# Reading an antibody interface on acyl carrier protein

The target is an acyl carrier protein from Pseudomonadota, a small helical protein.

Target sequence: MNRVERERIVAFLRERILQRTGLPEARLDNDTPLTDLGIKSVDVVLISGEIEDHFDLEVDPVMMFEYRTVDAVADRLLVLLERA

The binder is an antibody Fv.

Starting sequences: VH: QVQLLESGGKLVKPGGSLRLSCAASGFTLSDYSMIWIRQAPGKGLEWISYINAASDYSIYADSLMGRFTISRDNAKNSLYLQMNSLRTEDTAVYYCARMDERPLEYPGSVNLIEHWGQGTLVTVSS VL: DIVMTQSPLSLPVTPGEPASISCRSSQSLQSSKGRNFLEWYLQKPGQSPQLLIYLGSNRASGVPDRFSGSGSGTDFTLKISRVEAEDAGVYYCMQRLEMPYTFGGGTKVEIK

Modelled complex:
């Protein structure tokens, strides 16, 4: 159950990052820091808004600098959703 | 009791260097993202740097990039600000602050800047 | 960078009377869920800043209910319903939507 939910979170994050960066899917590694992928402060704010809308939760945009990678952000989002 | 205590502020000549310390007590520093904020005499507050809990990412105000470095030493439970090439415009009281997670009634959380140190005065003058 | 503009610069107030402080941002601070990444701080003379209001309208722990925050998007207001002597100091708004976090220029509240 948590594995399927986590896979959905990862797929969503990857889609948003690929759309923002224009990177080919093969170049996005789930443990690469987002700043190494060219994600900037404005991108973090926009992606955080998309996370909030898609998962029906509220997050601080700084979370994406705190956790830094797709895998770490997904793990954090899973924790927040489990609190609900 | 969560406490933050800055030290190391003193009179320094322009072009000099100085390292500020921020000693944390009542909590484990490595669990929290930390911030430096400064206030020039008679002026407002200015955020200058951030370091995440893992200490593998730091952000600086654009005007200060390259001259200041935020770091921490978890064994000493202390945060640092290394200041190089100091200018008279860097004269200020420097505060360290802890970002605190606030869980929301709705799913989610935010990070607030709630615990501040007392500040340490840096004076840059010839 | 998001520019934060406060008014007035100085606000003399008679004890027991209300006070109102305005803060305006150069762009919206509102999240997609309607929360505003806007905090209010009070810096009393000789002290470090203390958090009063977070997310536009929520009182921090221990803050009296005479303090209230309102507004949305780019326009925010801090109100003190009945000013007390201990409320003297400089009030700052701060946006926390994106780094660099930025503060308003401050409003000095003086008790007459």
């Amino acid at each position: 159950m948590n594995r399927v939910e986590r896979e959905r979170i990862v797929a969503f994050l990857r889609e948003r990052i690929l759309q923002r960066t224009g990177l080919p899917e093969a170049r996005l590694d789930n443990d690469t820091p987002l700043t190494d992928l060219g994600i900037k402060s404005v991108d973090v704010v926009l992606i955080s808004g998309e996370i909030e809308d898609h998962f029906d939760l509220e997050v601080d945009p700084v979370m994406m600098f705190e956790y830094r990678t797709v895998d770490a952000v997904a793990d954090r989002l899973l924790v927040l959703l489990e609190r609900a | 009791q969560v406490q933050l205590l800055e030290s190391g502020g003193k009179l320094v000549k322009p072009g000099g260097s100085l390292r500020l310390s921020c000693a944390a007590s009542g909590f484990t520093l490595s669990d929290y993202s930390m911030i430096w904020i400064r206030q020039a005499p008679g002026k407002g507050l200015e955020w200058i740097s951030y370091i995440n809990a893992a200490s593998d990412y730091s952000i600086y105000a654009d005007s200060l990039m390259g001259r200041f470095t935020i770091s921490r030493d978890n064994a000493k439970n202390s945060l640092y600000l290394q200041m190089n090439s100091l200018r008279t415009e860097d004269t200020a009281v420097y505060y360290c602050a802890r970002m605190d997670e606030r869980p929301l009634e709705y799913p989610g959380s935010v990070n607030l800047i709630e615990h501040w140190g007392q500040g340490t005065l840096v004076t840059v003058s010839s | 960078d998001i520019v934060m503009t406060q008014s007035p610069l100085s606000l003399p107030v008679t004890p027991g009377e209300p006070a109102s402080i305005s803060c305006r941002s150069s762009q919206s601070l509102q999240s997609s869920k309607g929360r505003n990444f806007l905090e209010w701080y009070l810096q009393k003379p000789g002290q470090s800043p203390q958090l009063l209001i977070y997310l536009g309208s929520n009182r921090a722990s221990g803050v009296p209910d005479r303090f209230s925050g309102s507004g949305s998007g780019t326009d925010f207001t801090l109100k003190i319903s009945r000013v007390e002597a201990e409320d003297a100091g400089v009030y700052y708004c701060m946006q926390r939507l994106e780094m660099p976090y930025t503060f308003g220029g401050g409003t000095k509240v003086e008790i007459k």

The site includes an acidic stretch (Glu52, Asp53, Asp56, Glu58, Asp60), followed by a helix presenting Val62, Met63, Phe65 and Glu66. Binder residues carry H: or L: for heavy or light chain and are numbered sequentially along each chain. Unprefixed positions are the target's.

All structures and binding outcomes here come from computation, not measurement. Each variant is compared with the parent sequence, the best design up to that point.

## The loops around Asp60 and Glu52

Problem: What does H:Asn111 to Tyr do in CDR-H3?

Solution: Predicted binding is improved, and the swap enters the parent sequence. Asn hydrogen-bonds to Asp60 through its backbone and rests on Val62. Tyr keeps both contacts and also packs against Asp60 and Met63, so broader coverage probably explains the gain.

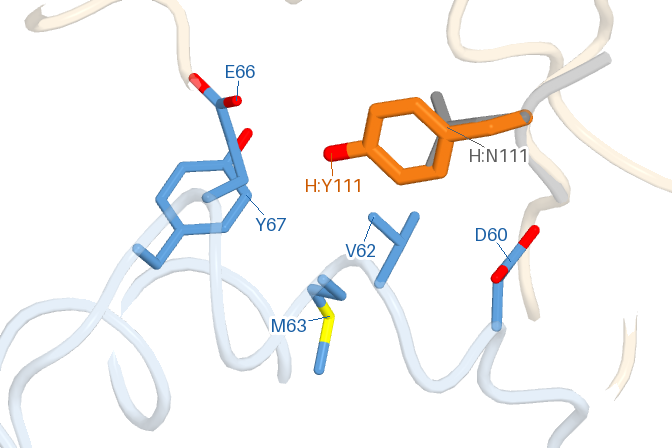
H:Asn111 to Tyr near Asp60, Val62 and Met63, with the old side chain gray, the new one orange and target residues blue. These views use one predicted model apiece and draw its polar contacts as dashes; a bond that most other predictions lack is treated as absent in the text.

Problem: How does L:Ser32 to Leu fare in CDR-L1?

Solution: Predicted affinity falls. Ser hydrogen-bonds to Glu52, Asp53 and the Gly49 backbone, whereas Leu merely leans on Gly49. Losing the hydroxyl beside these acids is the likely cost.

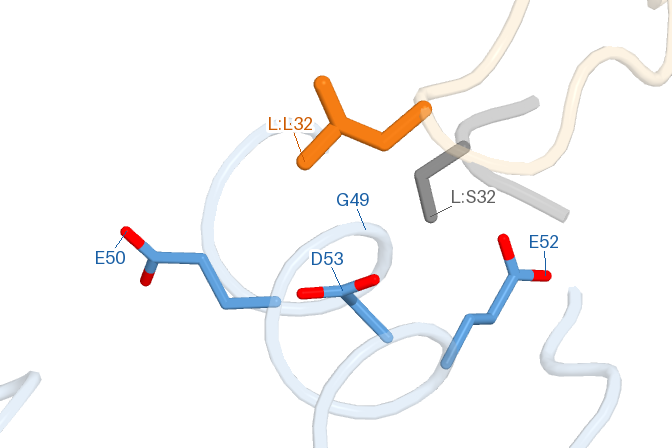
L:Ser32 to Leu near Gly49, Glu52 and Asp53.

Problem: What follows from L:Phe37 to Tyr?

Solution: Predicted binding is unchanged, so Phe stays. Both rings cover Asp60 and Pro61, and Tyr adds packing and a hydrogen bond with Glu58. An exposed hydrogen bond may gain little over one to water.

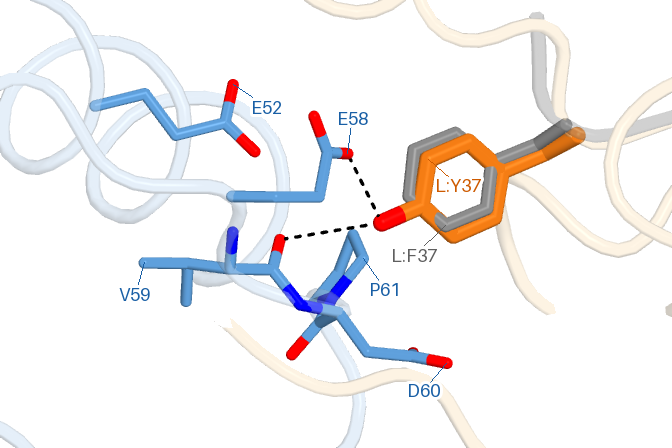
L:Phe37 to Tyr near Glu58, Asp60 and Pro61.

## Phe65, Glu66 and their surroundings

Problem: What happens with H:Tyr50 to Pro, L:Ser31 to Val and L:Arg96 to Val together?

Solution: The variant is far inferior by the score, and its placement is uncertain. In the parent sequence, H:Tyr50 covers Val62 and Phe65, L:Arg96 forms a salt bridge with Asp60, and L:Ser31 grazes Glu52 and Glu58. Losing the ring or the charge could each matter.

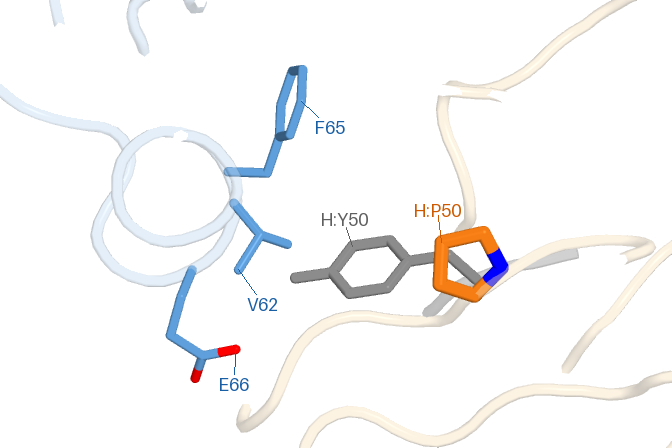
H:Tyr50 to Pro, overlaid on the earlier pose, near Val62, Phe65 and Glu66.

Problem: How does H:Ala53 to Arg compare in CDR-H2?

Solution: Predicted affinity holds level, and Ala is retained. Arg keeps the backbone hydrogen bond to Glu66 and adds a salt bridge. However, H:Asn52 stops packing on Glu66 and H:Ser109 loses its backbone bond to Glu58, perhaps cancelling the benefit.

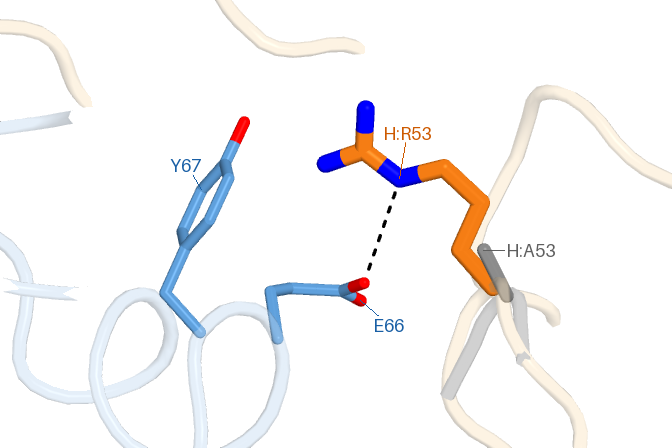
H:Ala53 to Arg near Glu66 and Tyr67.

Problem: What comes of H:Ser109 to Lys, H:Tyr111 to Phe and L:Arg96 to Lys?

Solution: The variant underperforms badly in silico. H:Lys109 gives up a backbone bond to Glu58 and lies against Leu80 and the like-charged Arg76. H:Phe111 trades Met63 for Glu66, while L:Lys96 preserves the Asp60 salt bridge. Repulsion is a plausible cause, though no swap is isolated.

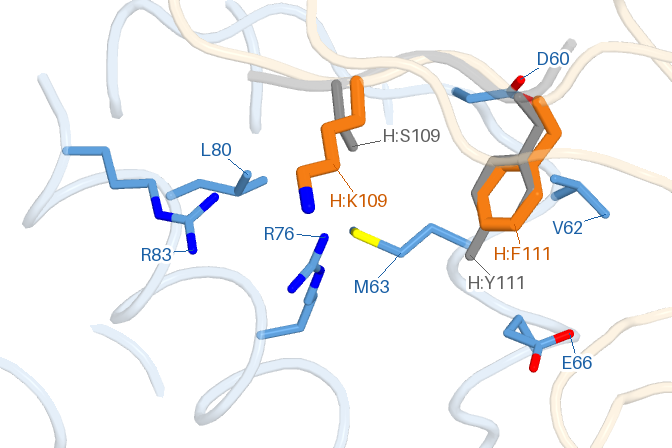
H:Tyr111 to Phe and H:Ser109 to Lys near Asp60, Met63 and Arg76.

Problem: How does CDR-H2 respond to H:Asn52 to Tyr, H:Ala53 to Tyr and H:Tyr57 to Val?

Solution: Predicted binding is sharply reduced. The new rings pack on Glu66, but the hydrogen bonds from these positions to Glu66 and the Phe65 backbone disappear. Val cannot match the old ring's coverage of Thr35 and Phe65, and H:Tyr50 and H:Ile59 also leave Phe65. Together these losses probably outweigh the new packing.

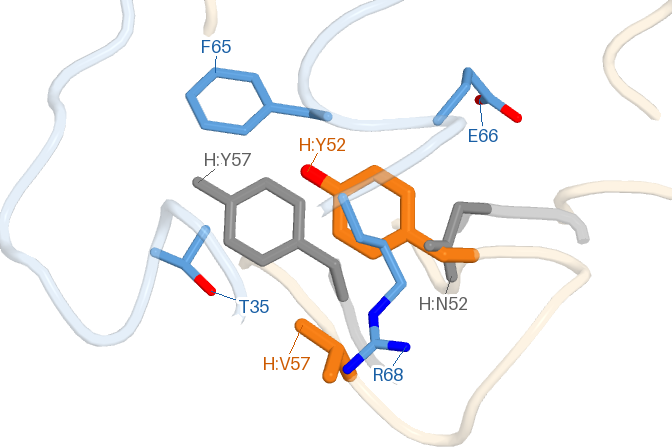
H:Asn52 to Tyr and H:Tyr57 to Val near Thr35, Phe65 and Glu66.

Problem: What about H:Asn52 to Phe with H:Ser109 to Tyr?

Solution: Predicted binding is about the same, and neither swap is kept. H:Phe52 exchanges a hydrogen bond to the Phe65 backbone for wider packing on Val62 and Phe65. H:Tyr109 keeps its backbone bond to Glu58, adds one to Asp60, and reaches Met63, Arg76 and Leu80. Contacts lost by H:Tyr50, H:Ala53 and H:Asp56 may offset these gains.

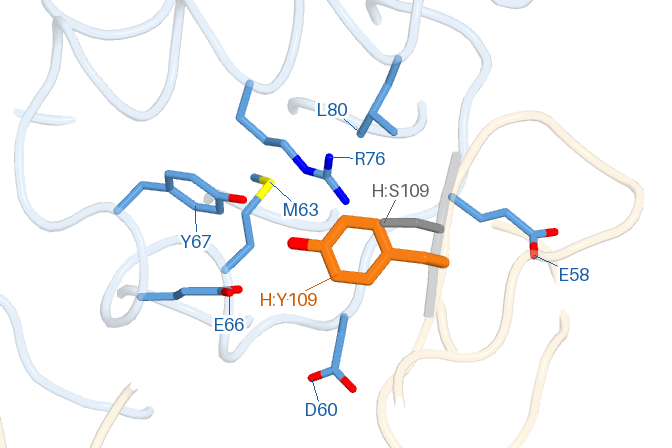
H:Ser109 to Tyr near Met63, Arg76 and Leu80.

## The C-terminal helix and the central contacts

Problem: What results from H:Pro103 to Tyr, H:Tyr111 to Gln and L:Ser32 to Val?

Solution: The variant ties with the parent sequence in silico and is set aside. H:Tyr103 extends from Arg83 to Leu80 and hydrogen-bonds to Arg76, while H:Gln111 loses Met63. L:Val32 replaces Ser's side-chain bonds with packing and a backbone bond to Glu52. Gains and losses may balance.

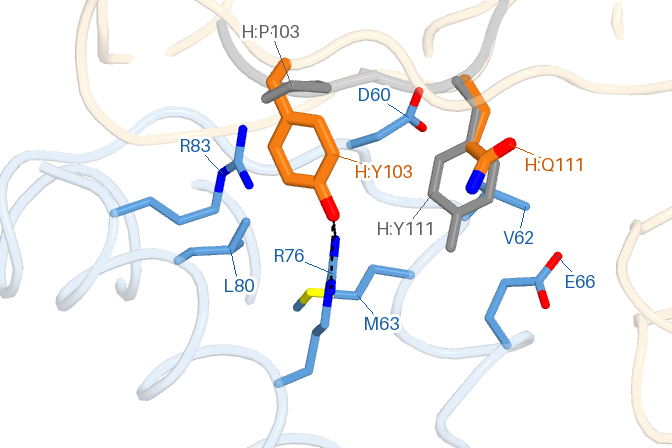
H:Tyr111 to Gln and H:Pro103 to Tyr near Val62, Met63, Arg76 and Leu80.

Problem: How do H:Ser33 to Lys and H:Pro107 to Arg perform together?

Solution: Predicted affinity rises, and both join the parent sequence. In CDR-H1, Lys turns a hydrogen bond with Glu66 into a salt bridge and touches Val62. Arg keeps Pro's backbone bond to Glu58 but packs on Leu81 instead of Leu57 and Ala84. Positive charge may suit this acidic surface, though the credit cannot be divided.

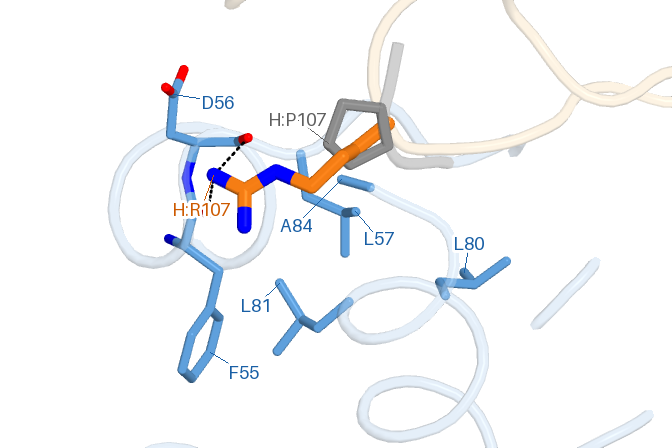
H:Pro107 to Arg near Leu57, Leu81 and Ala84.

Problem: What does H:Tyr50 to Val do alone?

Solution: Predicted affinity falls steeply. Tyr covers Val62 and Phe65, whereas Val makes no lasting contact. Hydrophobicity alone seems insufficient without the ring's reach, which also fits the earlier Pro variant.

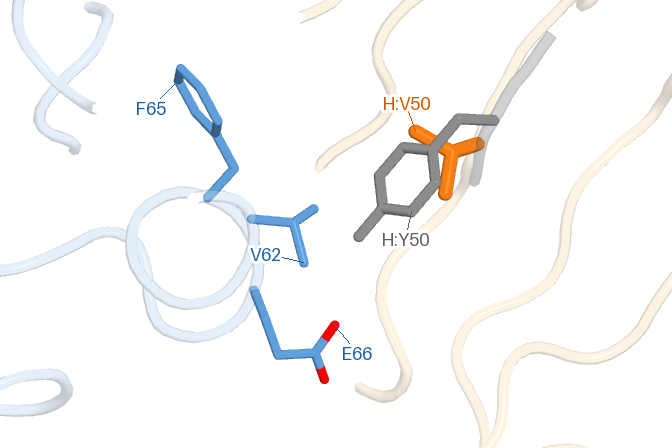
H:Tyr50 to Val near Val62, Phe65 and Glu66.

## Along Asp56, Glu58 and Asp60

Problem: What is the effect of H:Tyr106 to Ile, L:Ser31 to Leu and L:Phe37 to Val?

Solution: These swaps are expected to hurt greatly, and no reliable complex emerges. H:Tyr106 had hydrogen-bonded to Asp56 and packed on Asp56 and Glu58, L:Phe37 had covered Asp60 and Pro61, and L:Ser31 had brushed Glu52. Aliphatic replacements may suit these acids poorly.

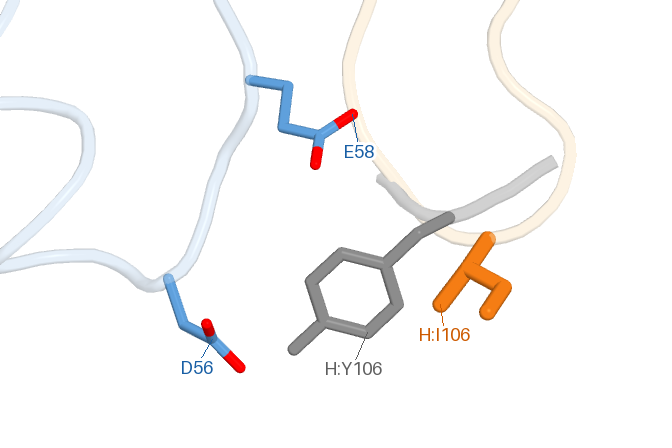
H:Tyr106 to Ile near Asp56 and Glu58.

Problem: How do H:Tyr106 to Arg, H:Gly108 to Asn and L:Met99 to Ser fare?

Solution: Predicted binding is greatly reduced, with no dependable pose. Tyr's contacts with Asp56 and Glu58 are at stake, while H:Gly108 and L:Met99 only skim the target in the parent sequence. Gly may permit a necessary loop shape, but the contacts do not identify the cause.

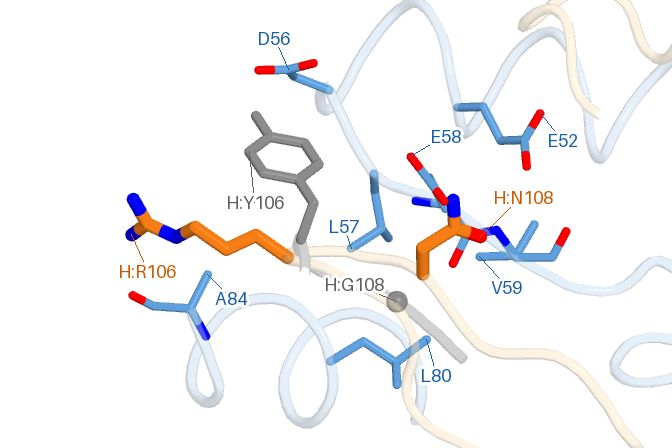
H:Tyr106 to Arg and H:Gly108 to Asn, overlaid on the earlier pose, near Asp56, Leu57 and Glu58.

Problem: What follows from H:Ile59 to Asn, H:Glu101 to Trp and H:Val110 to Ile?

Solution: By the score the variant is much inferior, and its binding mode is unresolved. The original residues pack on Phe65, form salt bridges with Arg76 and Arg83, and pack on Asp60, respectively. Removing both a hydrophobic contact and an acid facing arginines could explain the drop.

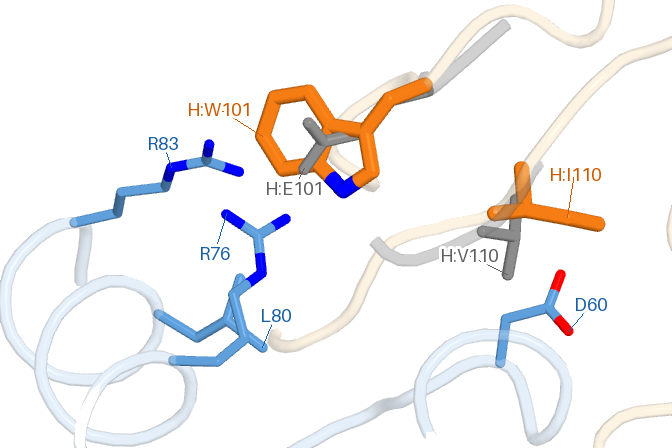
H:Glu101 to Trp and H:Val110 to Ile, overlaid on the earlier pose, near Asp60, Arg76 and Arg83.

## From Glu66 across the CDR-H3 footprint

Problem: What does H:Lys33 to Gly do?

Solution: The variant outperforms the parent sequence in silico and replaces it. Gly gives up the Glu66 salt bridge and Val62 packing, but H:Tyr50 now hydrogen-bonds to Glu66 and H:Tyr111 packs on Met63. Lys may have crowded these rings, which suggests, without proving, that H:Arg107 drove the earlier paired gain.

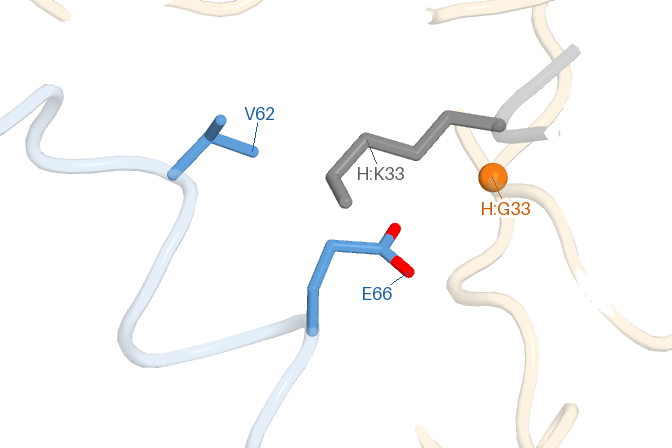
H:Lys33 to Gly near Val62 and Glu66.

Problem: What comes of H:Tyr106 to Arg, H:Val110 to Thr and L:Arg35 to Gly?

Solution: The combination is expected to help, and all three are carried forward. H:Arg106 replaces Tyr's Asp56 contacts with salt bridges to Asp56 and Glu58. H:Thr110 hydrogen-bonds to Asp60, which Val scarcely reached, while L:Gly35 relinquishes Glu58. The heavy chain may be taking over that acid from the light chain. H:Arg106 also appeared in a much poorer variant, so context evidently matters.

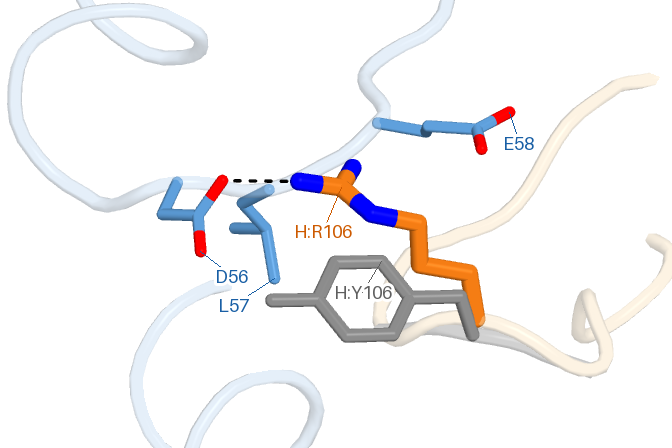
H:Tyr106 to Arg near Asp56, Leu57 and Glu58.

Problem: How does H:Tyr111 to Arg compare?

Solution: Predicted affinity drops sharply. Arg gains a salt bridge with Glu66 but loses Met63 and the backbone bond to Asp60, while H:Tyr50 leaves Phe65. A flexible, charged side chain probably fits this partly hydrophobic spot less well than Tyr.

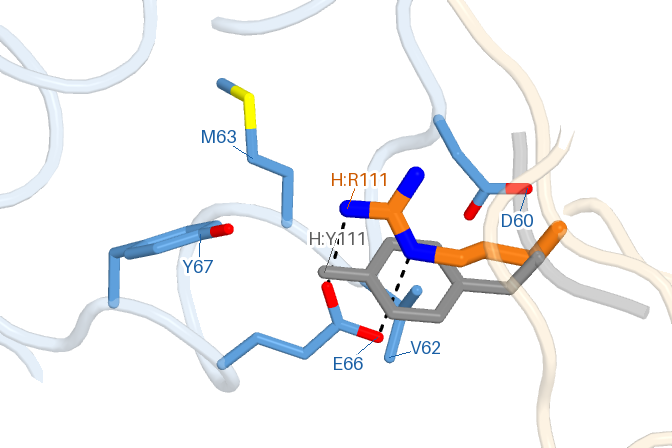
H:Tyr111 to Arg near Asp60, Met63 and Glu66.

Problem: What happens with H:Arg107 to Trp?

Solution: The variant underperforms in silico. Trp keeps the backbone bond to Glu58 but loses Arg's packing and hydrogen bond with Leu81, and H:Arg106 loses its Glu58 salt bridge. Arg's reach and polar tip seem more useful here than bulk.

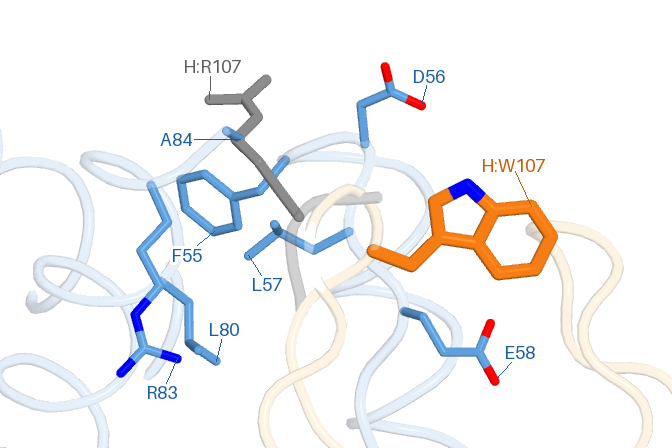
H:Arg107 to Trp near Leu57, Glu58 and Leu80.

## The whole interface

The best design carries H:Gly33, H:Arg106, H:Arg107, H:Thr110, H:Tyr111 and L:Gly35. Its predicted binding is far better than the starting design's, and its interface is modelled with confidence.

Final sequences: VH: QVQLLESGGKLVKPGGSLRLSCAASGFTLSDYGMIWIRQAPGKGLEWISYINAASDYSIYADSLMGRFTISRDNAKNSLYLQMNSLRTEDTAVYYCARMDERPLERRGSTYLIEHWGQGTLVTVSS VL: DIVMTQSPLSLPVTPGEPASISCRSSQSLQSSKGGNFLEWYLQKPGQSPQLLIYLGSNRASGVPDRFSGSGSGTDFTLKISRVEAEDAGVYYCMQRLEMPYTFGGGTKVEIK

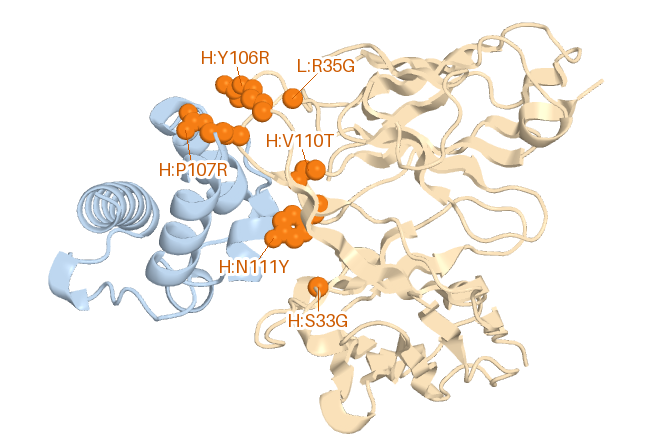
The final complex, with the target pale blue, the binder pale orange and side chains that differ from the start as orange spheres.

The predictions favor Tyr at H:50 and H:111 over the Val62 to Glu66 patch, with room left at H:33. H:Tyr57 and H:Ile59 complete the cover of Phe65, though neither was tested alone.

Along the acidic stretch, they favor cations and hydroxyls: H:Arg106 at Asp56 and Glu58, H:Thr110 and L:Arg96 at Asp60, and L:Ser32 at Glu52 and Asp53. Some of these are supported only by combined swaps. They also favor H:Arg107 reaching Leu81, while the best design retains H:Glu101 opposite Arg76 and a ring at L:37 over Pro61.

The predictions argue against shrinking H:Tyr50, putting Leu at L:32 or Trp at H:107 and, more tentatively, placing positive charge near Arg76. They give no reason to chase a salt bridge to Glu66, since one can come at the expense of the packing and backbone bonds around it.